# A nanobody on the strands and flanking helix of a fungal KOW domain

The surface covered by this nanobody belonged to a fungal KOW domain-containing protein. It consisted of several short strands, the loops beside them and a helix near the N-terminus, with charged side chains scattered around a small nonpolar patch.

Target sequence: MSSTLSKDLRAKHNVRSIPVVKGDEVIVTRGTHKGREGKVINVYRKKWVIHIDHLVREKVSGKSAPIGIHPSNVAITTLKINKDREEILKRKAAGREARAN

Starting nanobody: QVQLVESGGGLVQPGGSLRLSCAASGISYDDYNWGWYRQAPGKQRELVARSYSDGGIRYADSVKGRFTISRDNDKSTVYLQMNSLKPEDTAVYYCNILYIDDDDGDVYRSWGQGTQVTVSS

All structures and outcomes here were computed, and none was measured. Residues are numbered sequentially along each chain, without an antibody scheme.

At the outset, the binder's CDR1 and CDR2 converged on target E37, while CDR3 ran from target K34 across I27 to the helix bearing K7, D8 and R10. A script made each set of binder edits on the current lead, initially the starting nanobody.

## Y52L/I100L

Y52 in CDR2 rested on target E37, and I100 in CDR3 lay against target I27, T29 and K34. Computationally, the edited binder bound comparably to the current lead, which was kept. L52 still met E37, but L100 lost I27. Binder Y37 gained a hydrogen bond to target E25 as binder N33 lost one to G35, perhaps an even trade.

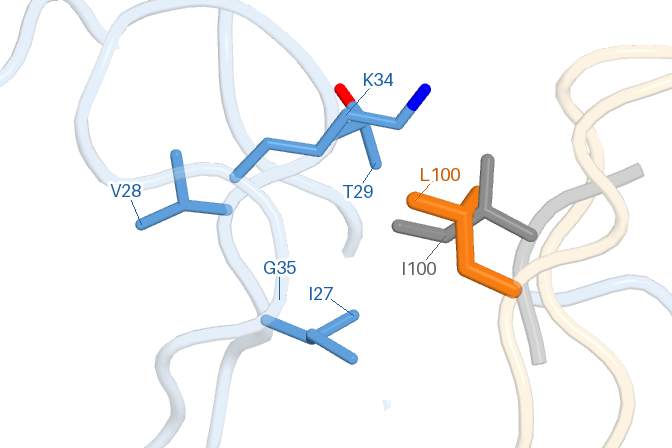
I100L beside target I27, T29 and K34, with the old side chain gray, the new one orange and target residues blue. The close-ups each come from a single predicted structure, whose polar contacts are dashed; the discussion ignores those that don't recur across predictions.

## Y52H/V107M/R109Y

Besides Y52 on target E37, this design changed V107, which nestled among target S6, I27 and A75, and R109, which engaged target D8 and T77. Versus the current lead, it was probably a far weaker binder. No reliable complex emerged. Methionine may have crowded the valine's site, but the edits could not be separated.

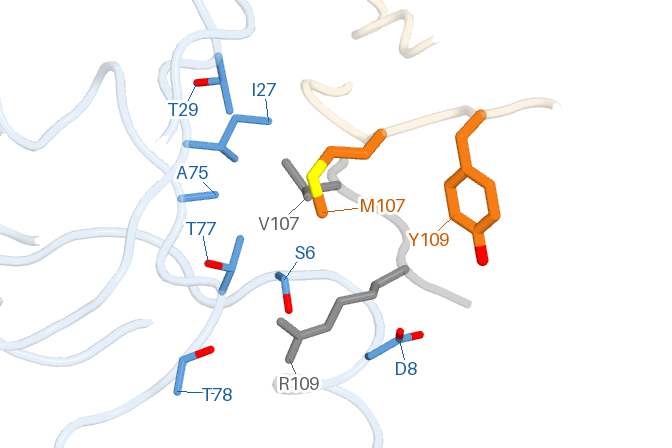
V107M and R109Y with target S6, D8, I27, A75 and T77.

## I100F/R109E

I100 had covered target I27, T29 and K34, and R109 had formed a salt bridge with target D8. The edits were expected to lower affinity sharply. The binder could not be placed with confidence, so I could only suspect an oversized ring at 100 or repulsion between E109 and D8.

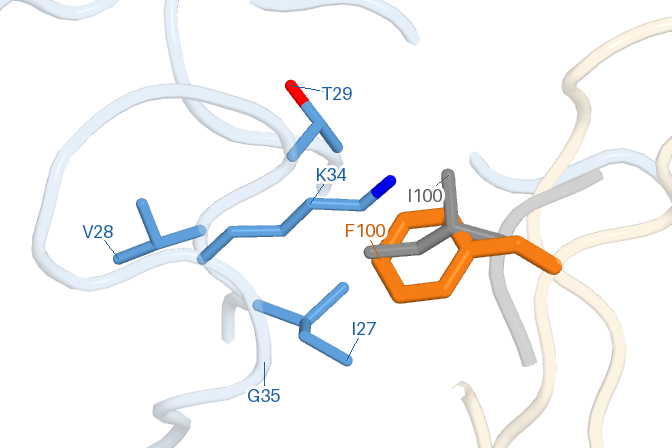
I100F near target I27, T29 and K34.

## Y52R/L98A/I100V

L98 sat on target I27 and T77, with I100 also on I27 and Y52 on E37. This was likely a poorer binder than the current lead. V100 preserved the isoleucine's contacts, but A98 only grazed target E37, and R52 lay against the similarly charged target R36. Lost packing and repulsion were both plausible costs.

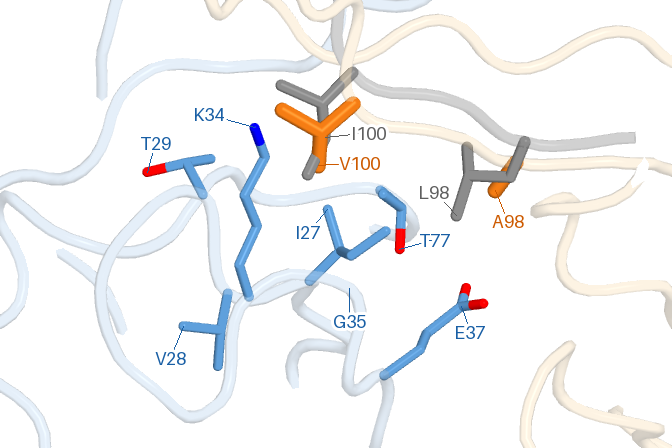
I100V and L98A with target I27, K34, E37 and T77.

## D106E/Y108G/R109T

These CDR3 residues faced the target helix: D106 paired with K7 and R10, Y108 leaned on K7, and R109 paired with D8. In the model, the design bound less well than the current lead. E106 kept only the R10 salt bridge, though binder D101 picked up K7, and T109 hydrogen-bonded to D8. Glycine removed the ring from K7 and may have loosened the loop.

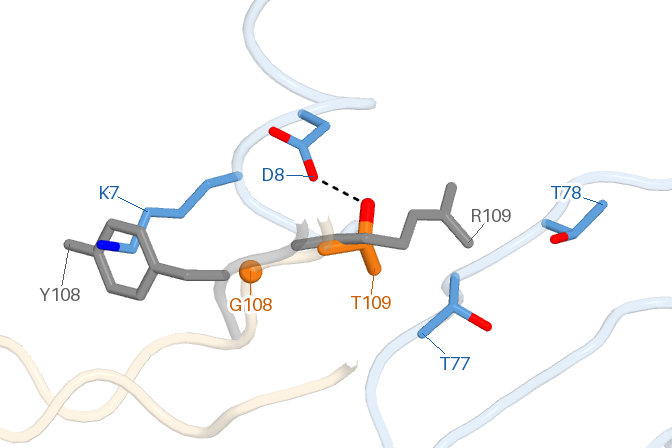
R109T and Y108G beside target K7, D8 and T77.

## W34M/L98I

W34 in CDR1 had no lasting contact with the target, while L98 touched target I27 and T77. The variant was probably a stronger binder than the current lead, and replaced it. M34 also made no steady contact, and I98 only brushed target I27, E37 and T77. The contacts did not explain the gain.

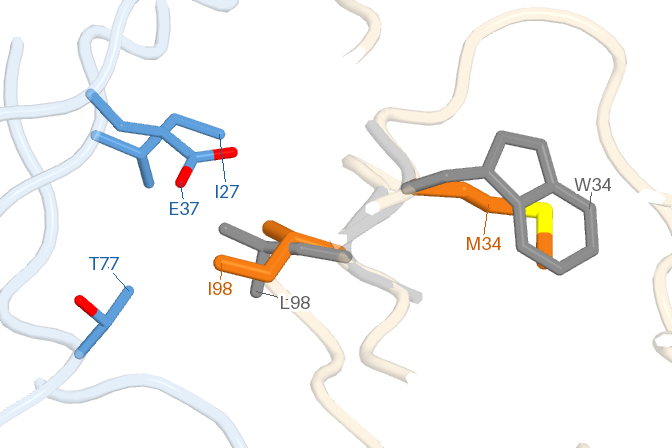
L98I and W34M with target I27, E37 and T77.

## N33G/R50P/Y108T

N33 hydrogen-bonded to target E37 and the G35 backbone, R50 paired with E37, and Y108 lay on target K7. The edits were expected to reduce affinity. G33 let go, and P50 and T108 hardly reached their partners. Binder Q44 now met target L79 and I81 while R109 lost its bridge to D8, suggesting that the nanobody shifted once its hold on E37 weakened.

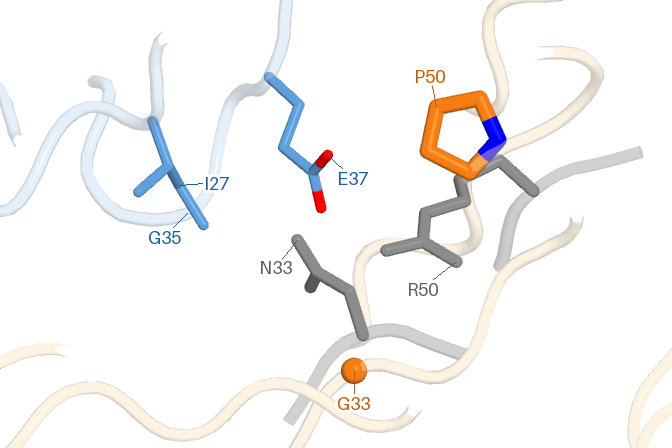
N33G and R50P near target G35 and E37.

## N33H/V107D/Y108S

N33 held target G35 and E37, V107 covered target I27 and A75, and Y108 touched target K7. The result was likely a much poorer binder than the current lead. It had no dependable docked position. Burying a carboxylate on a nonpolar patch is costly, which made D107 one suspect.

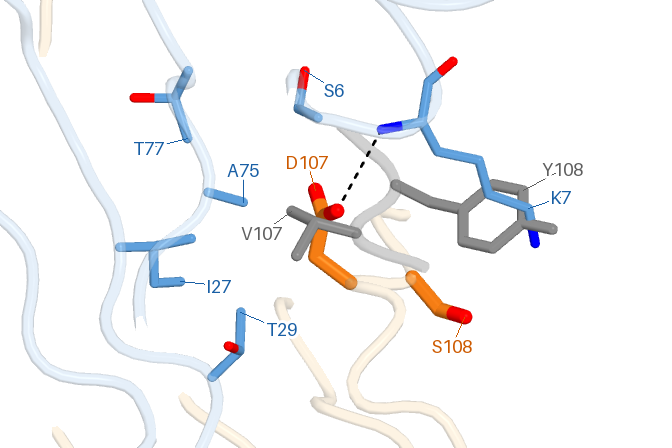
V107D and Y108S with target S6, K7, I27 and A75.

## Y52R/V107F

Y52 contacted target E37, and V107 fitted against target S6, I27 and A75. Computationally, this design bound far less favorably than the current lead. Its placement was uncertain. Phenylalanine may have been too large for the valine's site, and arginine may again have met target R36.

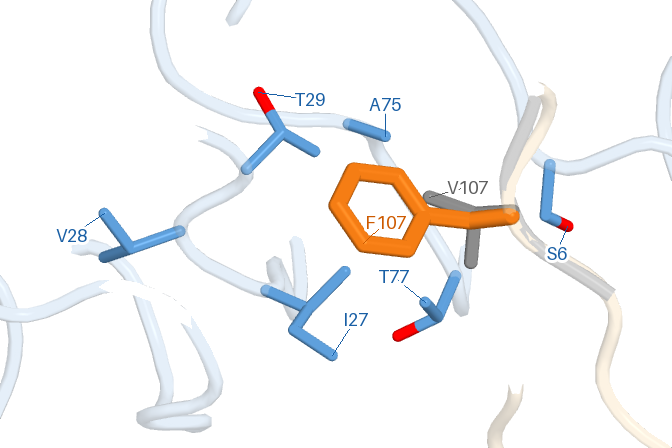
V107F, laid onto the earlier design's pose, among target S6, I27 and A75.

## N33S/R50H/Y108T

N33 and R50 both gripped target E37, and Y108 rested on target K7. Against the current lead, the variant was probably the weaker binder. S33 and H50 each hydrogen-bonded to E37, but the salt bridge and the bond to target G35 were gone, as was binder D102's bridge to K34. T108 only skimmed K7. The shorter side chains apparently offered incomplete substitutes.

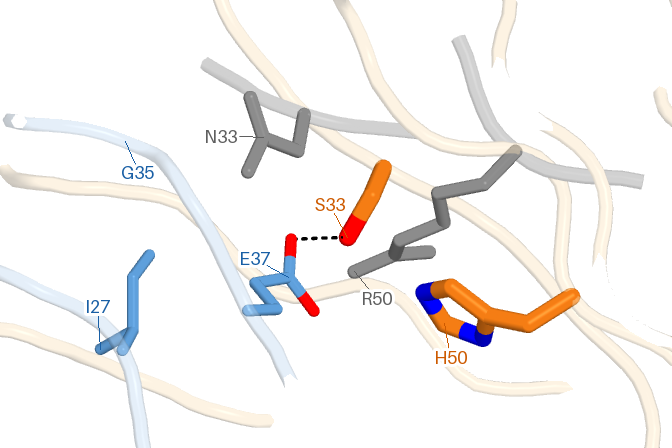
N33S and R50H beside target G35 and E37.

## R50P/I98R

R50 supplied the salt bridge to target E37, while I98 lightly touched target I27, E37 and T77. These edits were expected to cut affinity severely. P50 lost contact and R98 took over the bridge. That evidently did not compensate, perhaps because proline disturbed the binder's strand or because a charge suited the neighborhood of I27 poorly.

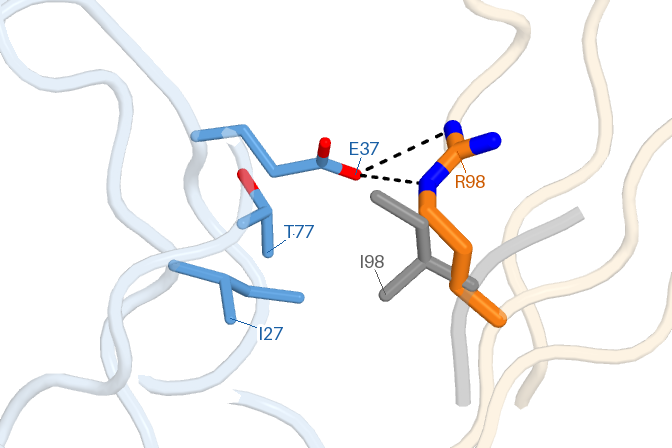
I98R with target I27, E37 and T77.

## G56Y/Y99W/R109Q

Neither G56 nor Y99 made steady contact, whereas R109 engaged target D8, T77 and T78. This was likely a better binder, and it became the current lead. Y56 now lay against target R36, W99 made no lasting contact, and Q109 hydrogen-bonded to D8 and the T77 backbone. Aromatic rings pack well on arginine, but no single edit could be credited. The salt bridge at 109 appeared dispensable.

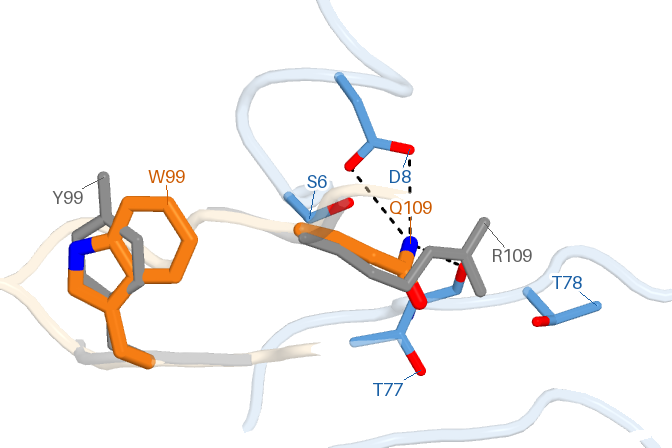
R109Q and Y99W with target D8, T77 and T78.

## Y52V/R58E

Y52 now spanned target R36 and E37, and R58 bonded to target D53 and H54. The modelled binding was comparable to that of the current lead, which stayed. V52 merely brushed target G35, and E58 touched H54 but sat near the negative D53. A new salt bridge from binder R50 to target E25 may have offset these losses.

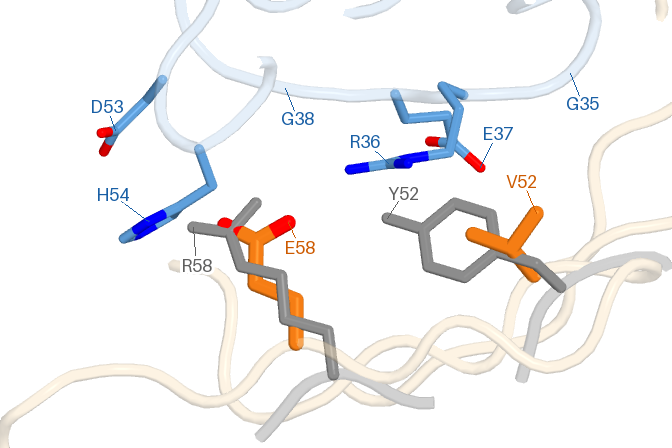
R58E and Y52V near target R36, E37, D53 and H54.

## Y56G/D106Y

Y56 rested on target R36, and D106 paired with target K7 and R10. The variant was probably as good a binder as the current lead, and was not adopted. G56 lost contact, while Y106 lay along K7 and R10. Either this packing made up the difference, or neither the ring at 56 nor those salt bridges mattered much.

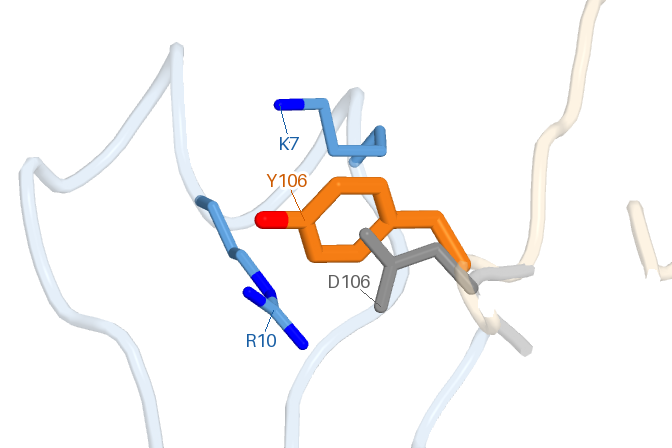
D106Y beside target K7 and R10.

## Y52K/V107S

Y52 covered target R36 and E37. V107 touched target S6, I27 and A75 and made a main-chain hydrogen bond with K7. The edits were expected to lower affinity greatly. K52 retained only E37, and S107 kept the backbone bond but lost the side-chain packing. This suggested that valine's nonpolar bulk mattered, though lysine may have contributed.

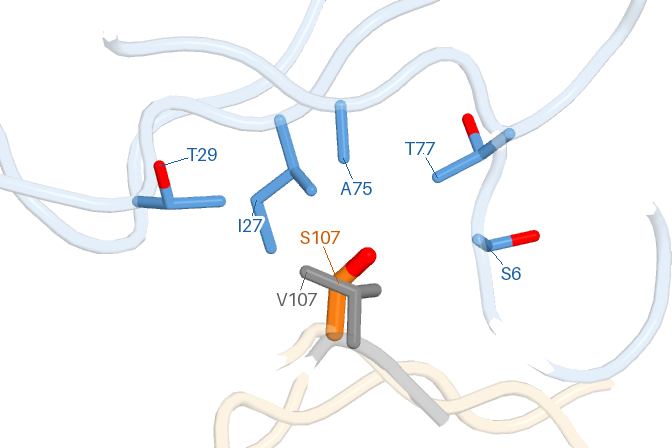
V107S among target S6, I27 and A75.

## D54E/D106E

Both aspartates made salt bridges, D54 to target R36 and D106 to target K7 and R10. Predicted binding was on par with the current lead, which was retained. E54 lost its partner, while E106 bridged to target R10 and R16. These long, flexible side chains seemed able to exchange partners at little cost.

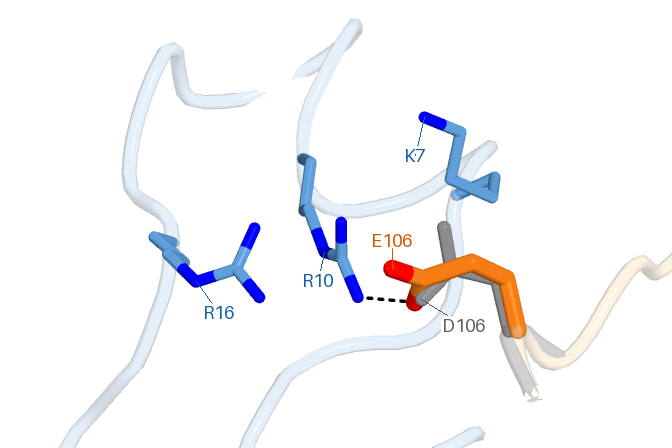
D106E with target K7, R10 and R16.

## I100Y/Q109P

I100 lay on target I27, T29 and K34, and Q109 bonded to target D8 and T77. Computationally, the design bound far worse than the current lead. No trustworthy arrangement was found. Tyrosine may have been too bulky, and proline, which lacks hydrogen-bond donors, may have distorted CDR3.

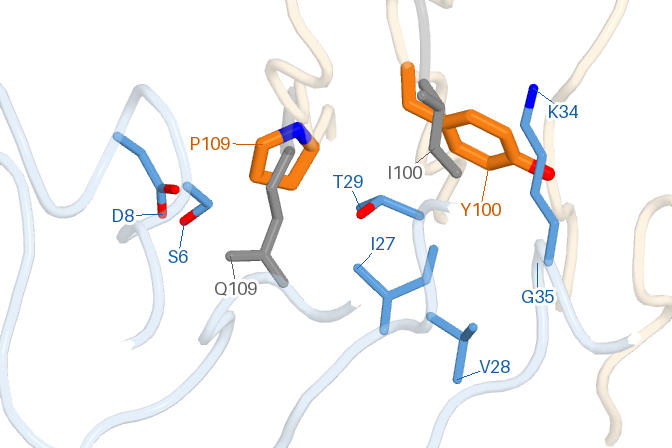
I100Y and Q109P with target D8, I27, T29 and K34.

## Y52L/D104T

Y52 touched target R36 and E37, while D104 had no steady partner. The variant was probably a stronger binder than the current lead, and took its place. L52 kept both contacts, and T104 made none that lasted. Binder R58 left target D53 and H54 to form salt bridges with E25 and E37, a possible source of the gain. Y52L had brought no improvement alongside I100L, so its own share remained unclear.

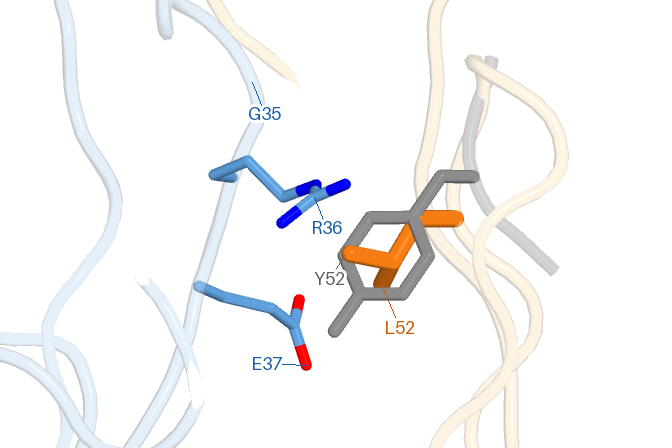
Y52L beside target G35, R36 and E37.

## W34M/Y52L/G56Y/L98I/Y99W/D104T/R109Q

That design was the best overall, and with these accumulated edits it was predicted to bind far better than the starting nanobody.

Final sequence: QVQLVESGGGLVQPGGSLRLSCAASGISYDDYNMGWYRQAPGKQRELVARSLSDGYIRYADSVKGRFTISRDNDKSTVYLQMNSLKPEDTAVYYCNIIWIDDDTGDVYQSWGQGTQVTVSS

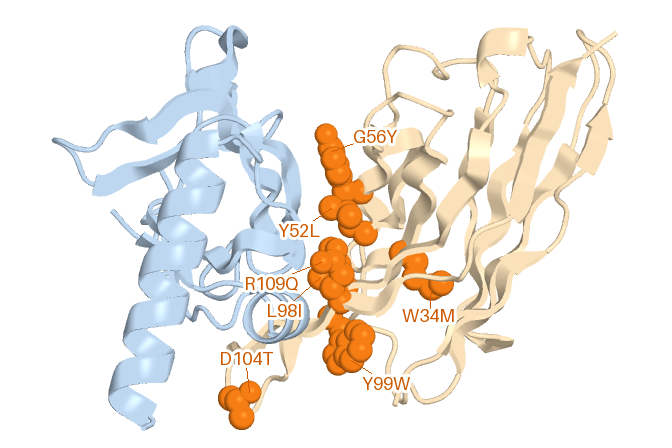
The whole final complex, with the target pale blue, the binder pale orange and side chains that differ from the start as orange spheres.

## What this target wants from a binder

Because edits always came in groups, these preferences are inferences. Over target I27, A75 and T77, the predictions favored medium-sized aliphatic side chains on the binder: isoleucine at 98, isoleucine or leucine at 100, and valine at 107. Around target E37 they favored the hydrogen bonds of binder N33 and the charge of R50, with leucine suitable at 52. At the helix, binder V107 paired its backbone with target K7, and a neutral glutamine at 109 sufficed for target D8 and the T77 backbone. Binder positions 54, 56, 58 and 106 were more forgiving.

The predictions argued against aromatic rings at binder position 100, alanine or arginine at 98, basic residues at 52 near target R36, and proline at 50 or 109. Designs that replaced N33 or removed the ring of Y108 also fell behind. The most consistent warning concerned V107: every design that made it larger, polar or charged was predicted to bind far worse.